Side-chain edits in a minibinder against a Phyllobacteriaceae metallo-endopeptidase domain protein

Target sequence: MANTAIAGKNDAEWNPPVRFDHSYAGKLTVIYLPQKQVVTACAKLFSKYGVSATSSLVQRGCAAITGRTSCTVIVIDKTYALATPKAVLRHETGHCNGWAADHPN

Starting binder sequence: QQTIELQENFPDPPKILKLNKEERKELREDILEELKEVLGMSEEEYEKFKKFFKKNPDKIKFSFRPNPKSGTYILDVVLTYDQ

Co-folded model of the target and the binder:
């Protein structure tokens, strides 16, 4: 069953708050993958770095701090479920900058 | 798929550091080894990963942006891996 209507918000609603919405002040590694591979790669990334997150078959990206000044971001390589790769990258960079996983305002 | 303007808010960063061919090759190899660990790849997965980027070196992009607090440059790496 397709979950695009349930999973998607428009790009503007996905942006992090301004205090997190800036360039990352360390090494940023971005990996673009087809959506199905994003799901698998994010599960591995979360497992490696101890991130307690539920995997989703409609996942569009993820981020994990991989070192003191290093962050790895995984992004869909084309628009999926109403999210563009650019919007996902901006959203996930927010997590690199300290935005908590439950997306507080 | 291309770098989607990683750090689009860094227009015209100084091009102070230019890597020669050999330096880019070494950097690519270092990045791939790092990602093996970061993504927890098996040796089999890693060999496929390495082979892909050996055949597609343009799918790894490097860029440098200034770190205003230290006067050094931060390396950003973008990979597109569509197996």
């Amino acid at each position: 069953m397709a979950n695009t209507a349930i999973a998607g918000k428009n790009d503007a609603e996905w942006n992090p708050p301004v205090r997190f919405d800036h360039s990352y002040a360390g090494k940023l590694t971005v990996i673009y993958l087809p959506q199905k591979q994003v799901v698998t790669a994010c599960a591995k990334l979360f497992s490696k770095y101890g991130v307690s997150a539920t995997s989703s078959l409609v996942q569009r990206g993820c981020a994990a701090i991989t070192g003191r000044t290093s962050c790895t971001v995984i992004v869909i390589d084309k628009t999926y479920a109403l999210a563009t790769p650019k919007a996902v990258l901006r959203h996930e960079t927010g997590h690199c900058n300290g935005w908590a996983a439950d997306h507080p305002n | 798929q291309q770098t989607i303007e990683l750090q689009e808010n860094f227009p015209d960063p100084p091009k102070i550091l230019k890597l020669n061919k050999e330096e880019r090759k070494e950097l690519r190899e270092d990045i791939l080894e790092e990602l093996k660990e970061v993504l927890g790849m098996s040796e089999e997965e890693y060999e496929k990963f390495k082979k892909f980027f050996k055949k597609n070196p343009d799918k790894i992009k490097f860029s440098f942006r200034p770190n205003p607090k230290s006067g050094t440059y931060i390396l950003d790496v973008v990979l597109t891996y569509d197996q």

The target is a lysine-specific metallo-endopeptidase domain-containing protein from Phyllobacteriaceae. The site consists of a target strand, Lys27 to Leu33, and a neighbouring helix bearing Lys44, Leu45, Lys48 and Tyr49. The 83-residue binder pairs its second strand with the target strand through the backbones of its own Val77, Leu79 and Tyr81, while its first helix lays Leu35, Val38 and Leu39 against the adjoining surface. All structures and binding outcomes described here come from computation, and none is measured. Each mutant is compared with the parent, the best design up to that point.

The first mutant changes binder Leu39 to Gln, Thr80 to Trp and Tyr81 to Gln. The original side chains rest on target Leu45, Tyr32 and Leu33, respectively. The mutant comes out behind in the prediction, with no reliable bound arrangement. Trading two hydrophobic side chains for polar amides may be costly, though the bulky tryptophan could also contribute.

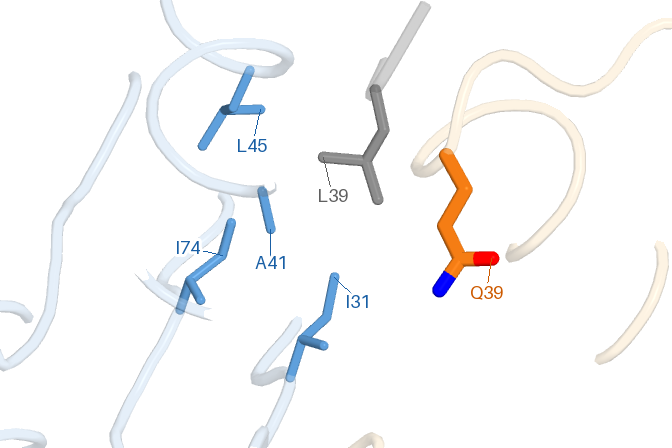
Binder Leu39 to Gln, with the old side chain gray, the new one orange, and target Ile31, Ala41, Leu45 and Ile74 blue. Each close-up shows one of several predicted models, with close polar atoms joined by dashes; the discussion ignores those that don't recur across predictions.

The next combines binder Gln2 to Phe, Tyr81 to Phe and Gln83 to Ile. In the parent, Gln2 has no lasting target contact, Tyr81 lies against target Leu33, and Gln83 grazes target Gln37. The set is computed to be unfavorable. The binder cannot be placed with confidence, and loss of the tyrosine hydroxyl cannot be separated from the more hydrophobic chain ends.

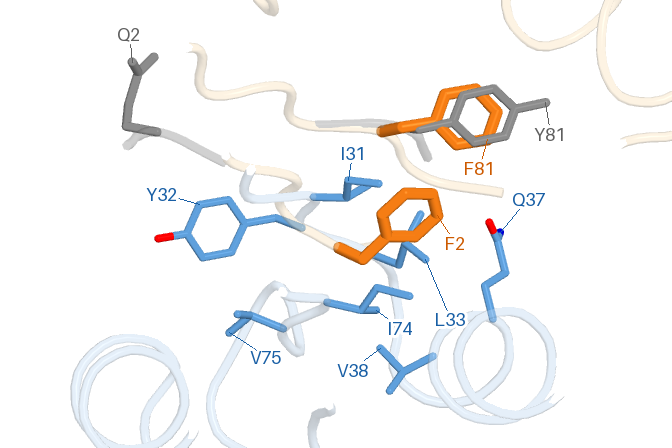
Binder Gln2 to Phe and Tyr81 to Phe, overlaid on the parent's pose, with target Ile31, Tyr32, Leu33 and Gln37.

Binder Ile4 to Asp, Phe10 to Tyr and Val77 to His follow. The two loop residues make no consistent contact, whereas the backbone of Val77 hydrogen-bonds to target Leu28 and Val30. The modelled interaction gets weaker, and no dependable complex emerges. Histidine may fit poorly between the paired strands, but the loop edits could matter too.

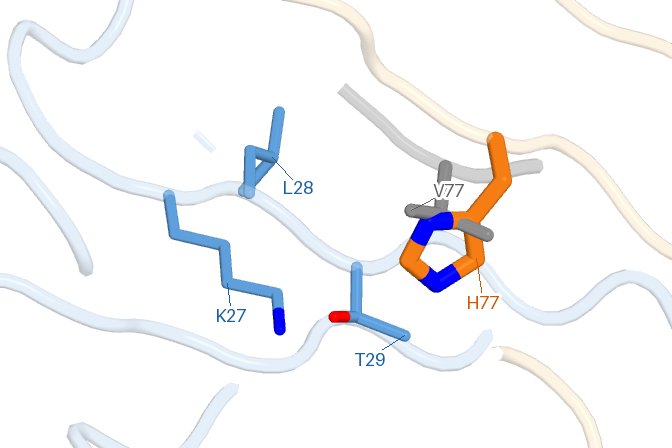
Binder Val77 to His beside target Lys27, Leu28 and Thr29.

Binder Tyr81 to Trp enlarges a residue that pairs with the backbone of target Tyr32 and leans on target Leu33. This single edit is predicted to weaken binding. The placement becomes uncertain, which suggests that aromatic character alone is insufficient and that the broader indole suits this end of the strand less well.

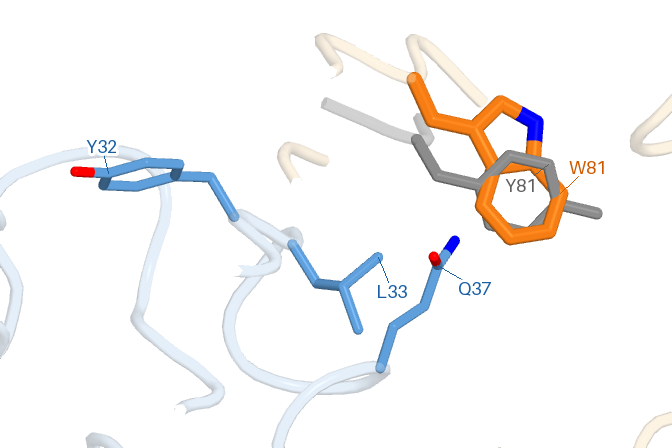
Binder Tyr81 to Trp with target Tyr32, Leu33 and Gln37.

Val38 to Asp puts a charge in the binder's first helix, where valine contacts target Tyr49, Thr66 and Thr72. The mutant comes out far ahead in the prediction and becomes the parent. Asp38 sits against target Leu45 and Tyr49 and hydrogen-bonds to the latter, so the carboxylate probably exploits a polar partner that valine cannot. The binder also shifts, which may contribute: its Phe49 reaches target Ile31 as its Leu35 leaves that residue, and its Asp82 approaches the like-charged target Asp77.

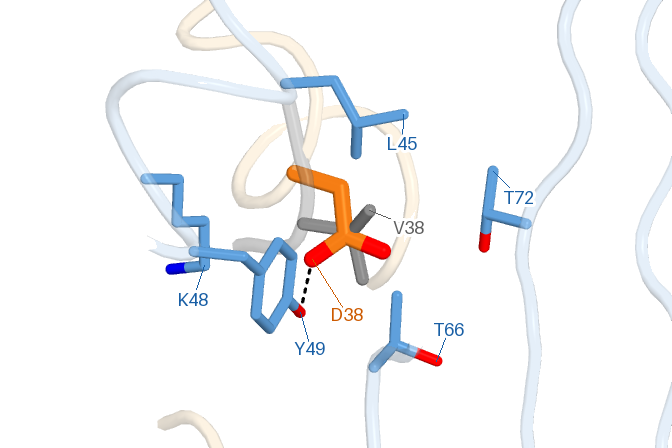
Binder Val38 to Asp among target Leu45, Lys48, Tyr49, Thr66 and Thr72.

On this parent, Gln2 to Ile, Asp38 to Ala and Val78 to Ile are made together. Gln2 is unengaged, Asp38 bonds to target Tyr49, and Val78 meets target Tyr32. The modelled interaction gets much weaker. The binder docks differently, with Ile2 on target Leu33, Ile78 lacking a stable partner, and Ala38 only skimming the surface. Removal of the carboxylate is a plausible cause, though not an isolated one.

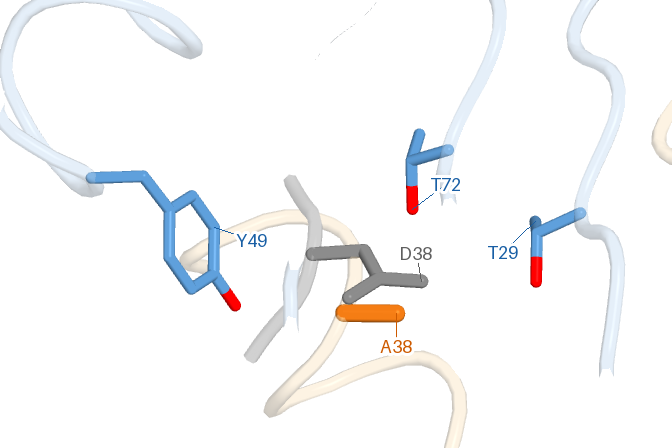
Binder Asp38 to Ala, with the parent overlaid on the new pose, near target Thr29, Tyr49 and Thr72.

Another mutant carries Leu39 to Phe, Leu75 to Ile and Leu79 to Glu. The parent's Leu39 and Leu75 make only glancing contacts, while Leu79 pairs with target Val30 and Tyr32 and covers target Ile31. The combination is computed to be strongly unfavorable and yields no trustworthy pose. A glutamate against that hydrophobic isoleucine would likely shed water without gaining a polar partner.

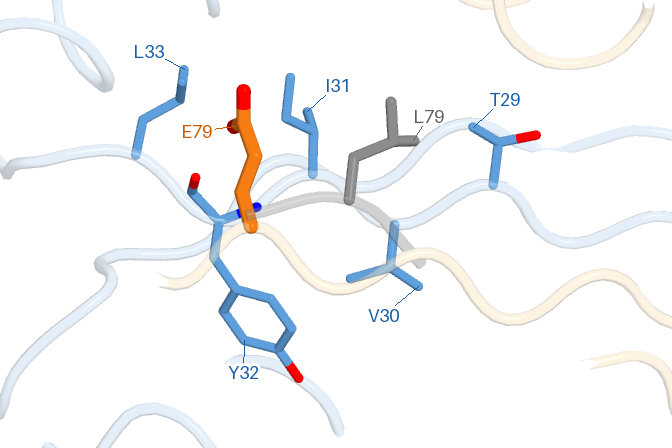
Binder Leu79 to Glu, superimposed on the parent's pose, along target Thr29 to Leu33.

Binder Asp38 to Phe, Ile74 to Asn and Leu75 to Asp alter both helix and strand. The old residues respectively bond to target Tyr49, lie over target Ala25 and Gly26, and brush target Lys27 and Leu28. These edits are predicted to weaken binding greatly, leaving the docking unresolved. Both the lost hydrogen bond and the more polar strand may count.

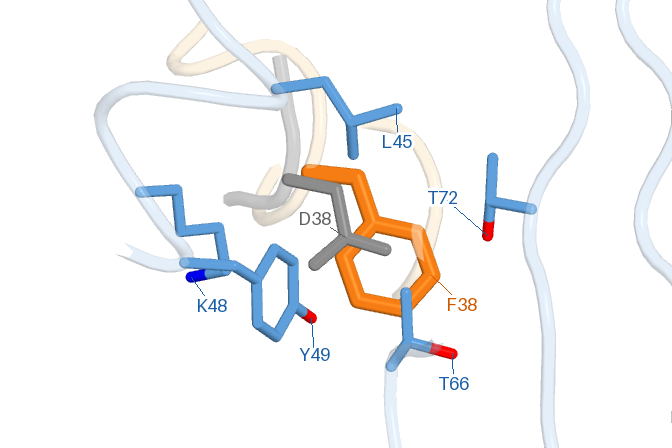
Binder Asp38 to Phe with target Leu45, Tyr49 and Thr72.

Three acidic binder residues change next: Glu34 to Asn, Glu45 to Met and Asp82 to Glu. The glutamates form salt bridges with target Lys27 and Lys44, respectively, and Asp82 lies near target Asp77. In the prediction this mutant falls far behind. It has no settled pose, perhaps because it gives up the salt bridges while retaining the repelling charge.

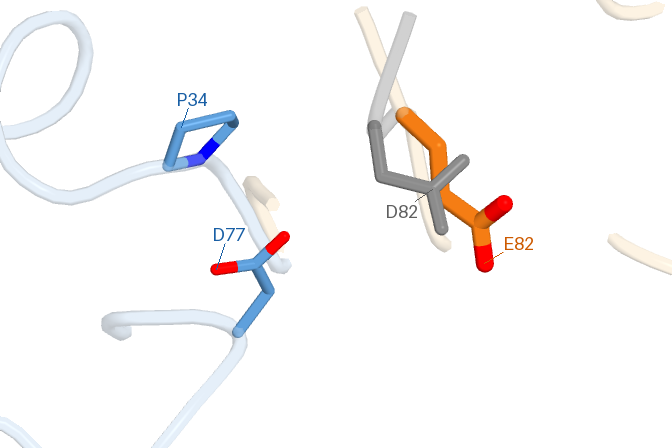
Binder Asp82 to Glu, placed on the parent's pose, near target Pro34 and Asp77.

Ile74 to Tyr, Val77 to Ala and Val78 to Ile all lie in the binder's second strand. The first of the old side chains touches target Ala25 and Gly26, the second target Thr29, and the third target Tyr32. The modelled interaction gets stronger, and all three edits are carried forward. Each new residue keeps those partners. In addition, binder Leu75 gains a backbone hydrogen bond with target Leu28, and binder Leu35 returns to target Ile31. The strands seem to pair more fully, although no single edit can take the credit.

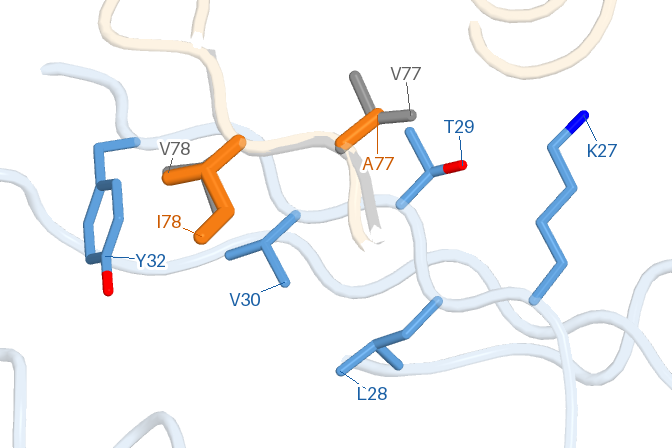
Binder Val77 to Ala and Val78 to Ile opposite target Lys27 to Val30 and Tyr32.

Binder Ala77 to Arg replaces the methyl group resting on target Thr29 with a long, positive side chain. The edit is computed to be highly unfavorable. Arginine keeps its backbone pairing and hydrogen-bonds to target Thr29, but it presses against target Lys27, another positive residue. The parent's hydrogen bonds from Leu75 to target Leu28 and from Asp38 to target Thr72 disappear. Repulsion and bulk probably outweigh the new bond.

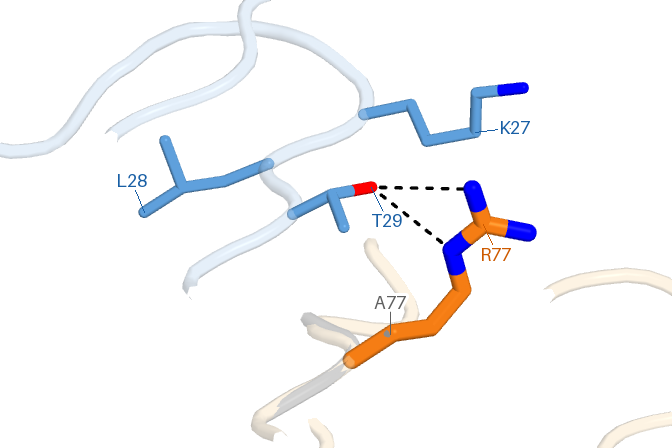
Binder Ala77 to Arg beside target Lys27, Leu28 and Thr29.

The following mutant joins Leu75 to Gln, Asp76 to Thr and Leu79 to Arg. In the parent, the leucines cover target Lys27 and Ile31, respectively, and Asp76 just reaches target Leu28. Predicted binding weakens sharply, and no convincing complex forms. Losing nonpolar cover along the paired strands is a reasonable explanation.

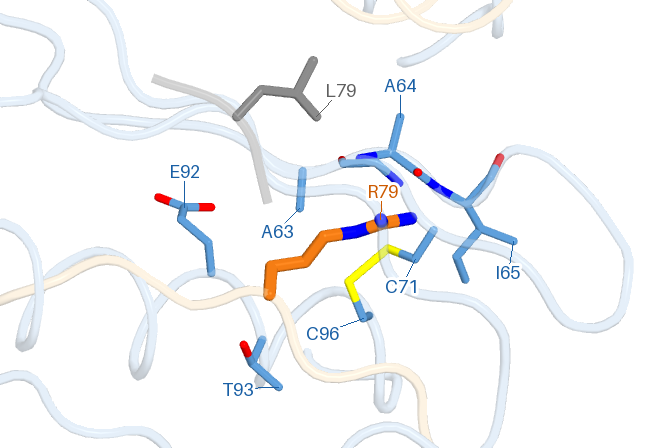
Binder Leu79 to Arg, overlaid on the parent's pose, with target residues including Ile65, Cys71 and Thr72.

Binder Ala77 to Leu, Tyr81 to Gln and Gln83 to Arg come together. Ala77 touches target Thr29, Tyr81 spans target Ile31 and Leu33, and the backbone of Gln83 bonds to target Gln37. The mutant comes out far behind in the prediction, without a well-defined placement. Crowding at position 77 or loss of the ring at 81 could each be responsible.

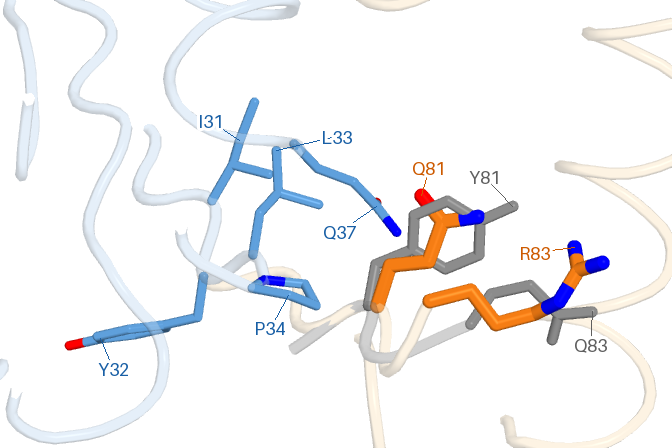
Binder Tyr81 to Gln and Gln83 to Arg near target Ile31, Leu33 and Gln37.

Next are Asp38 to Leu, Leu39 to Gln and Asp82 to Ile. The parent's Asp38 hydrogen-bonds to target Tyr49 and Thr72, its Leu39 nestles against target Ala41 and Ile74, and its Asp82 neighbours target Asp77. The modelled interaction becomes far weaker, and the pose is indeterminate. Any relief of repulsion at 82 appears too small to offset reversing the polarity of the two helix positions.

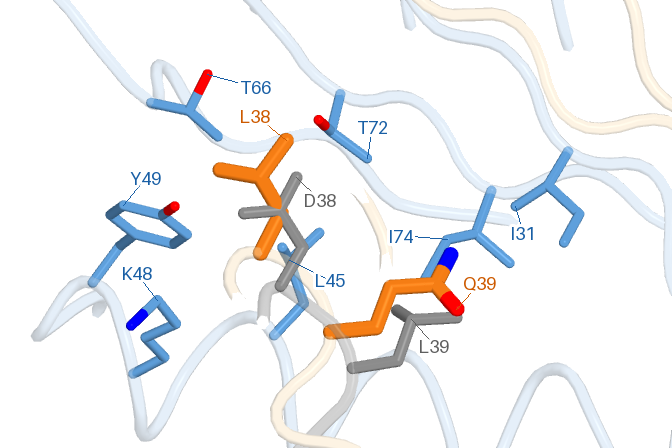
Binder Asp38 to Leu and Leu39 to Gln, set on the parent's pose, with target Leu45, Tyr49, Thr72 and Ile74.

Binder Ile31 to Trp is combined with Leu75 to Gln and Tyr81 to Val. The isoleucine grazes target Lys27, the leucine rests on that lysine, and the tyrosine covers target Ile31 and Leu33. The set is computed to be very unfavorable. In an altered pose, Trp31 meets target Thr29, while Gln75 and Val81 hold no persistent contacts. The binder strand may have lost its anchors at both ends.

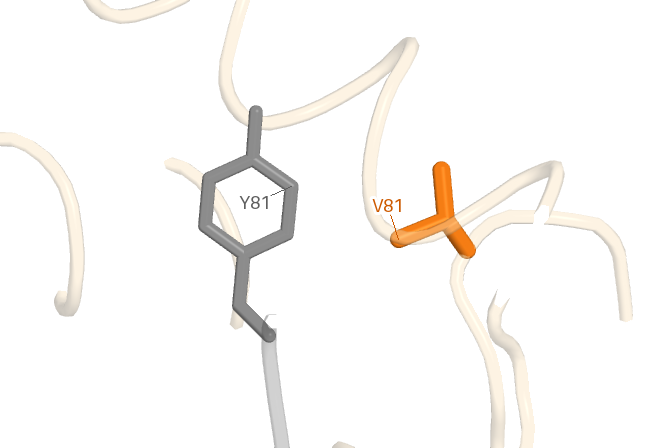
Binder Tyr81 to Val, with the parent overlaid on the new pose and no target residue near enough to draw.

Binder Ile4 to Pro and Phe10 to Leu, at loop positions without regular target contact, accompany Asp76 to Thr, where the aspartate lightly touches target Leu28. The mutant is predicted to strengthen binding and becomes the parent. The edited loop residues remain unengaged, but Thr76 now packs against target Leu28. Binder Arg65 loses a hydrogen bond to target Gly26, and Ala77 its contact with target Thr29. An uncharged, strand-favoring threonine plausibly suits a leucine neighbour, though indirect effects of the loop edits cannot be excluded.

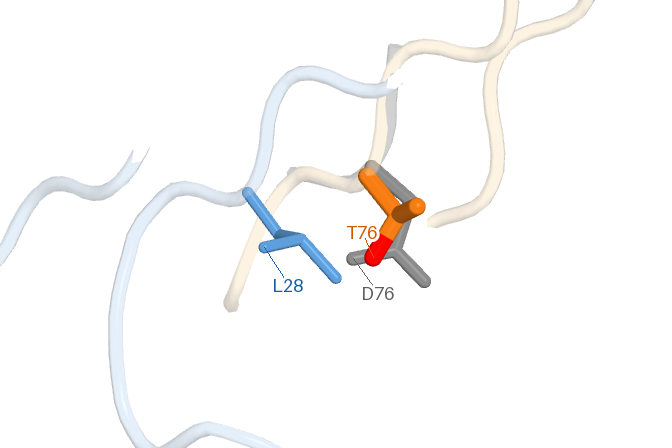
Binder Asp76 to Thr beside target Leu28.

Binder Leu79 to Val shortens the side chain over target Ile31. Predicted binding is essentially unchanged, and the parent is kept. Valine preserves that contact and the backbone pairing, so a smaller hydrophobic residue apparently suffices. Binder Tyr81 leaves target Ile31, perhaps balanced by new packing of Asp38 against target Thr72 and Ile78 against target Val30.

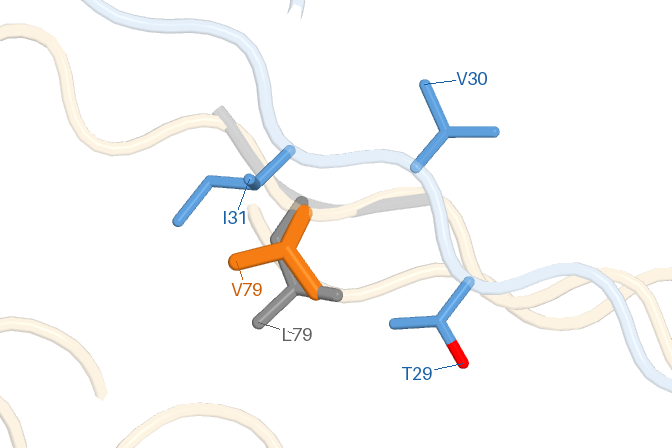
Binder Leu79 to Val opposite target Thr29, Val30 and Ile31.

A further mutant changes binder Leu39 to Arg, Ala77 to Met and Gln83 to Phe. In the parent, Leu39 lies against target Ala41 and Ile74, Ala77 pairs with the backbone of target Leu28 and Val30, and the backbone of Gln83 bonds to target Gln37. The modelled interaction gets much weaker. With no reliable pose the cause is uncertain, but a charge in the nonpolar patch at 39 and extra bulk at 77 are both plausible.

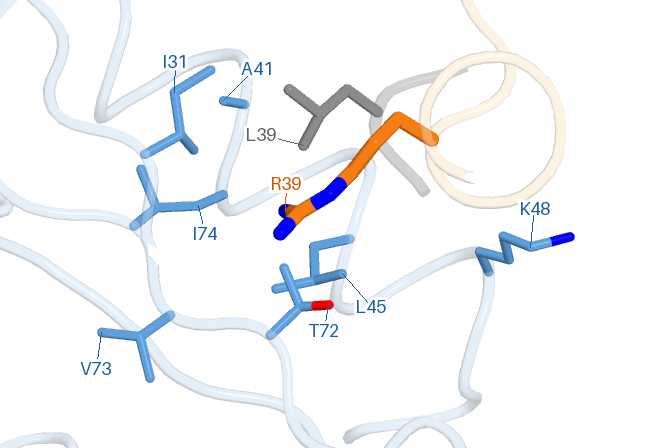
Binder Leu39 to Arg, overlaid on the parent's pose, with target Ile31, Ala41, Leu45, Lys48 and Ile74.

Phe49 to Leu removes a ring in the binder's second helix that contacts target Ile31. The mutant comes out about level in the prediction, and the edit is not retained. Leu49 has no stable target partner, suggesting that this contact is dispensable, possibly because other binder residues cover the same isoleucine.

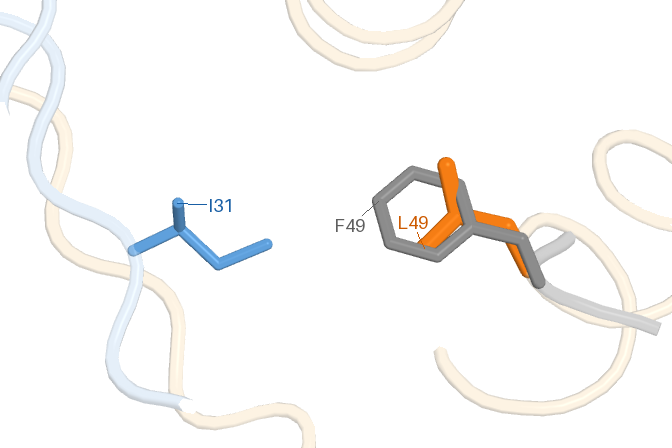
Binder Phe49 to Leu with target Ile31.

The best design overall carries Ile4 to Pro, Phe10 to Leu, Val38 to Asp, Ile74 to Tyr, Asp76 to Thr, Val77 to Ala and Val78 to Ile. It comes out far ahead of the starting binder in the prediction, and its interface is modelled with confidence.

Final binder sequence: QQTPELQENLPDPPKILKLNKEERKELREDILEELKEDLGMSEEEYEKFKKFFKKNPDKIKFSFRPNPKSGTYYLTAILTYDQ

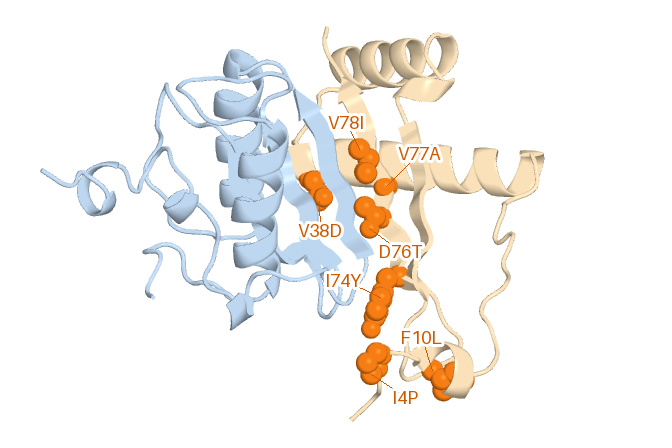
The whole final complex, with the target pale blue, the binder pale orange, and side chains that differ from the start as orange spheres.

The predictions favor a binder that pairs its strand with the target backbone from Leu28 to Tyr32 and covers that stretch with uncharged side chains. The preferred binder strand has tyrosine at 74 and 81, hydrophobic residues at 75 and 78, threonine at 76, a small residue at 77, and leucine or valine at 79. In the binder's first helix, the clearest preference is for aspartate at 38, hydrogen-bonded to target Tyr49 and Thr72. Nonpolar Leu35 and Leu39 flank it, and Glu34 complements target Lys27.

The predictions argue most directly against arginine at binder position 77 and tryptophan at 81, each tested alone. Mutants with several edits, a less certain guide, also disfavor other large residues at 77, other replacements for Tyr81, nonpolar residues at 38, polar or charged residues at 39, 75 and 79, and removal of the acidic partners of the target's lysines.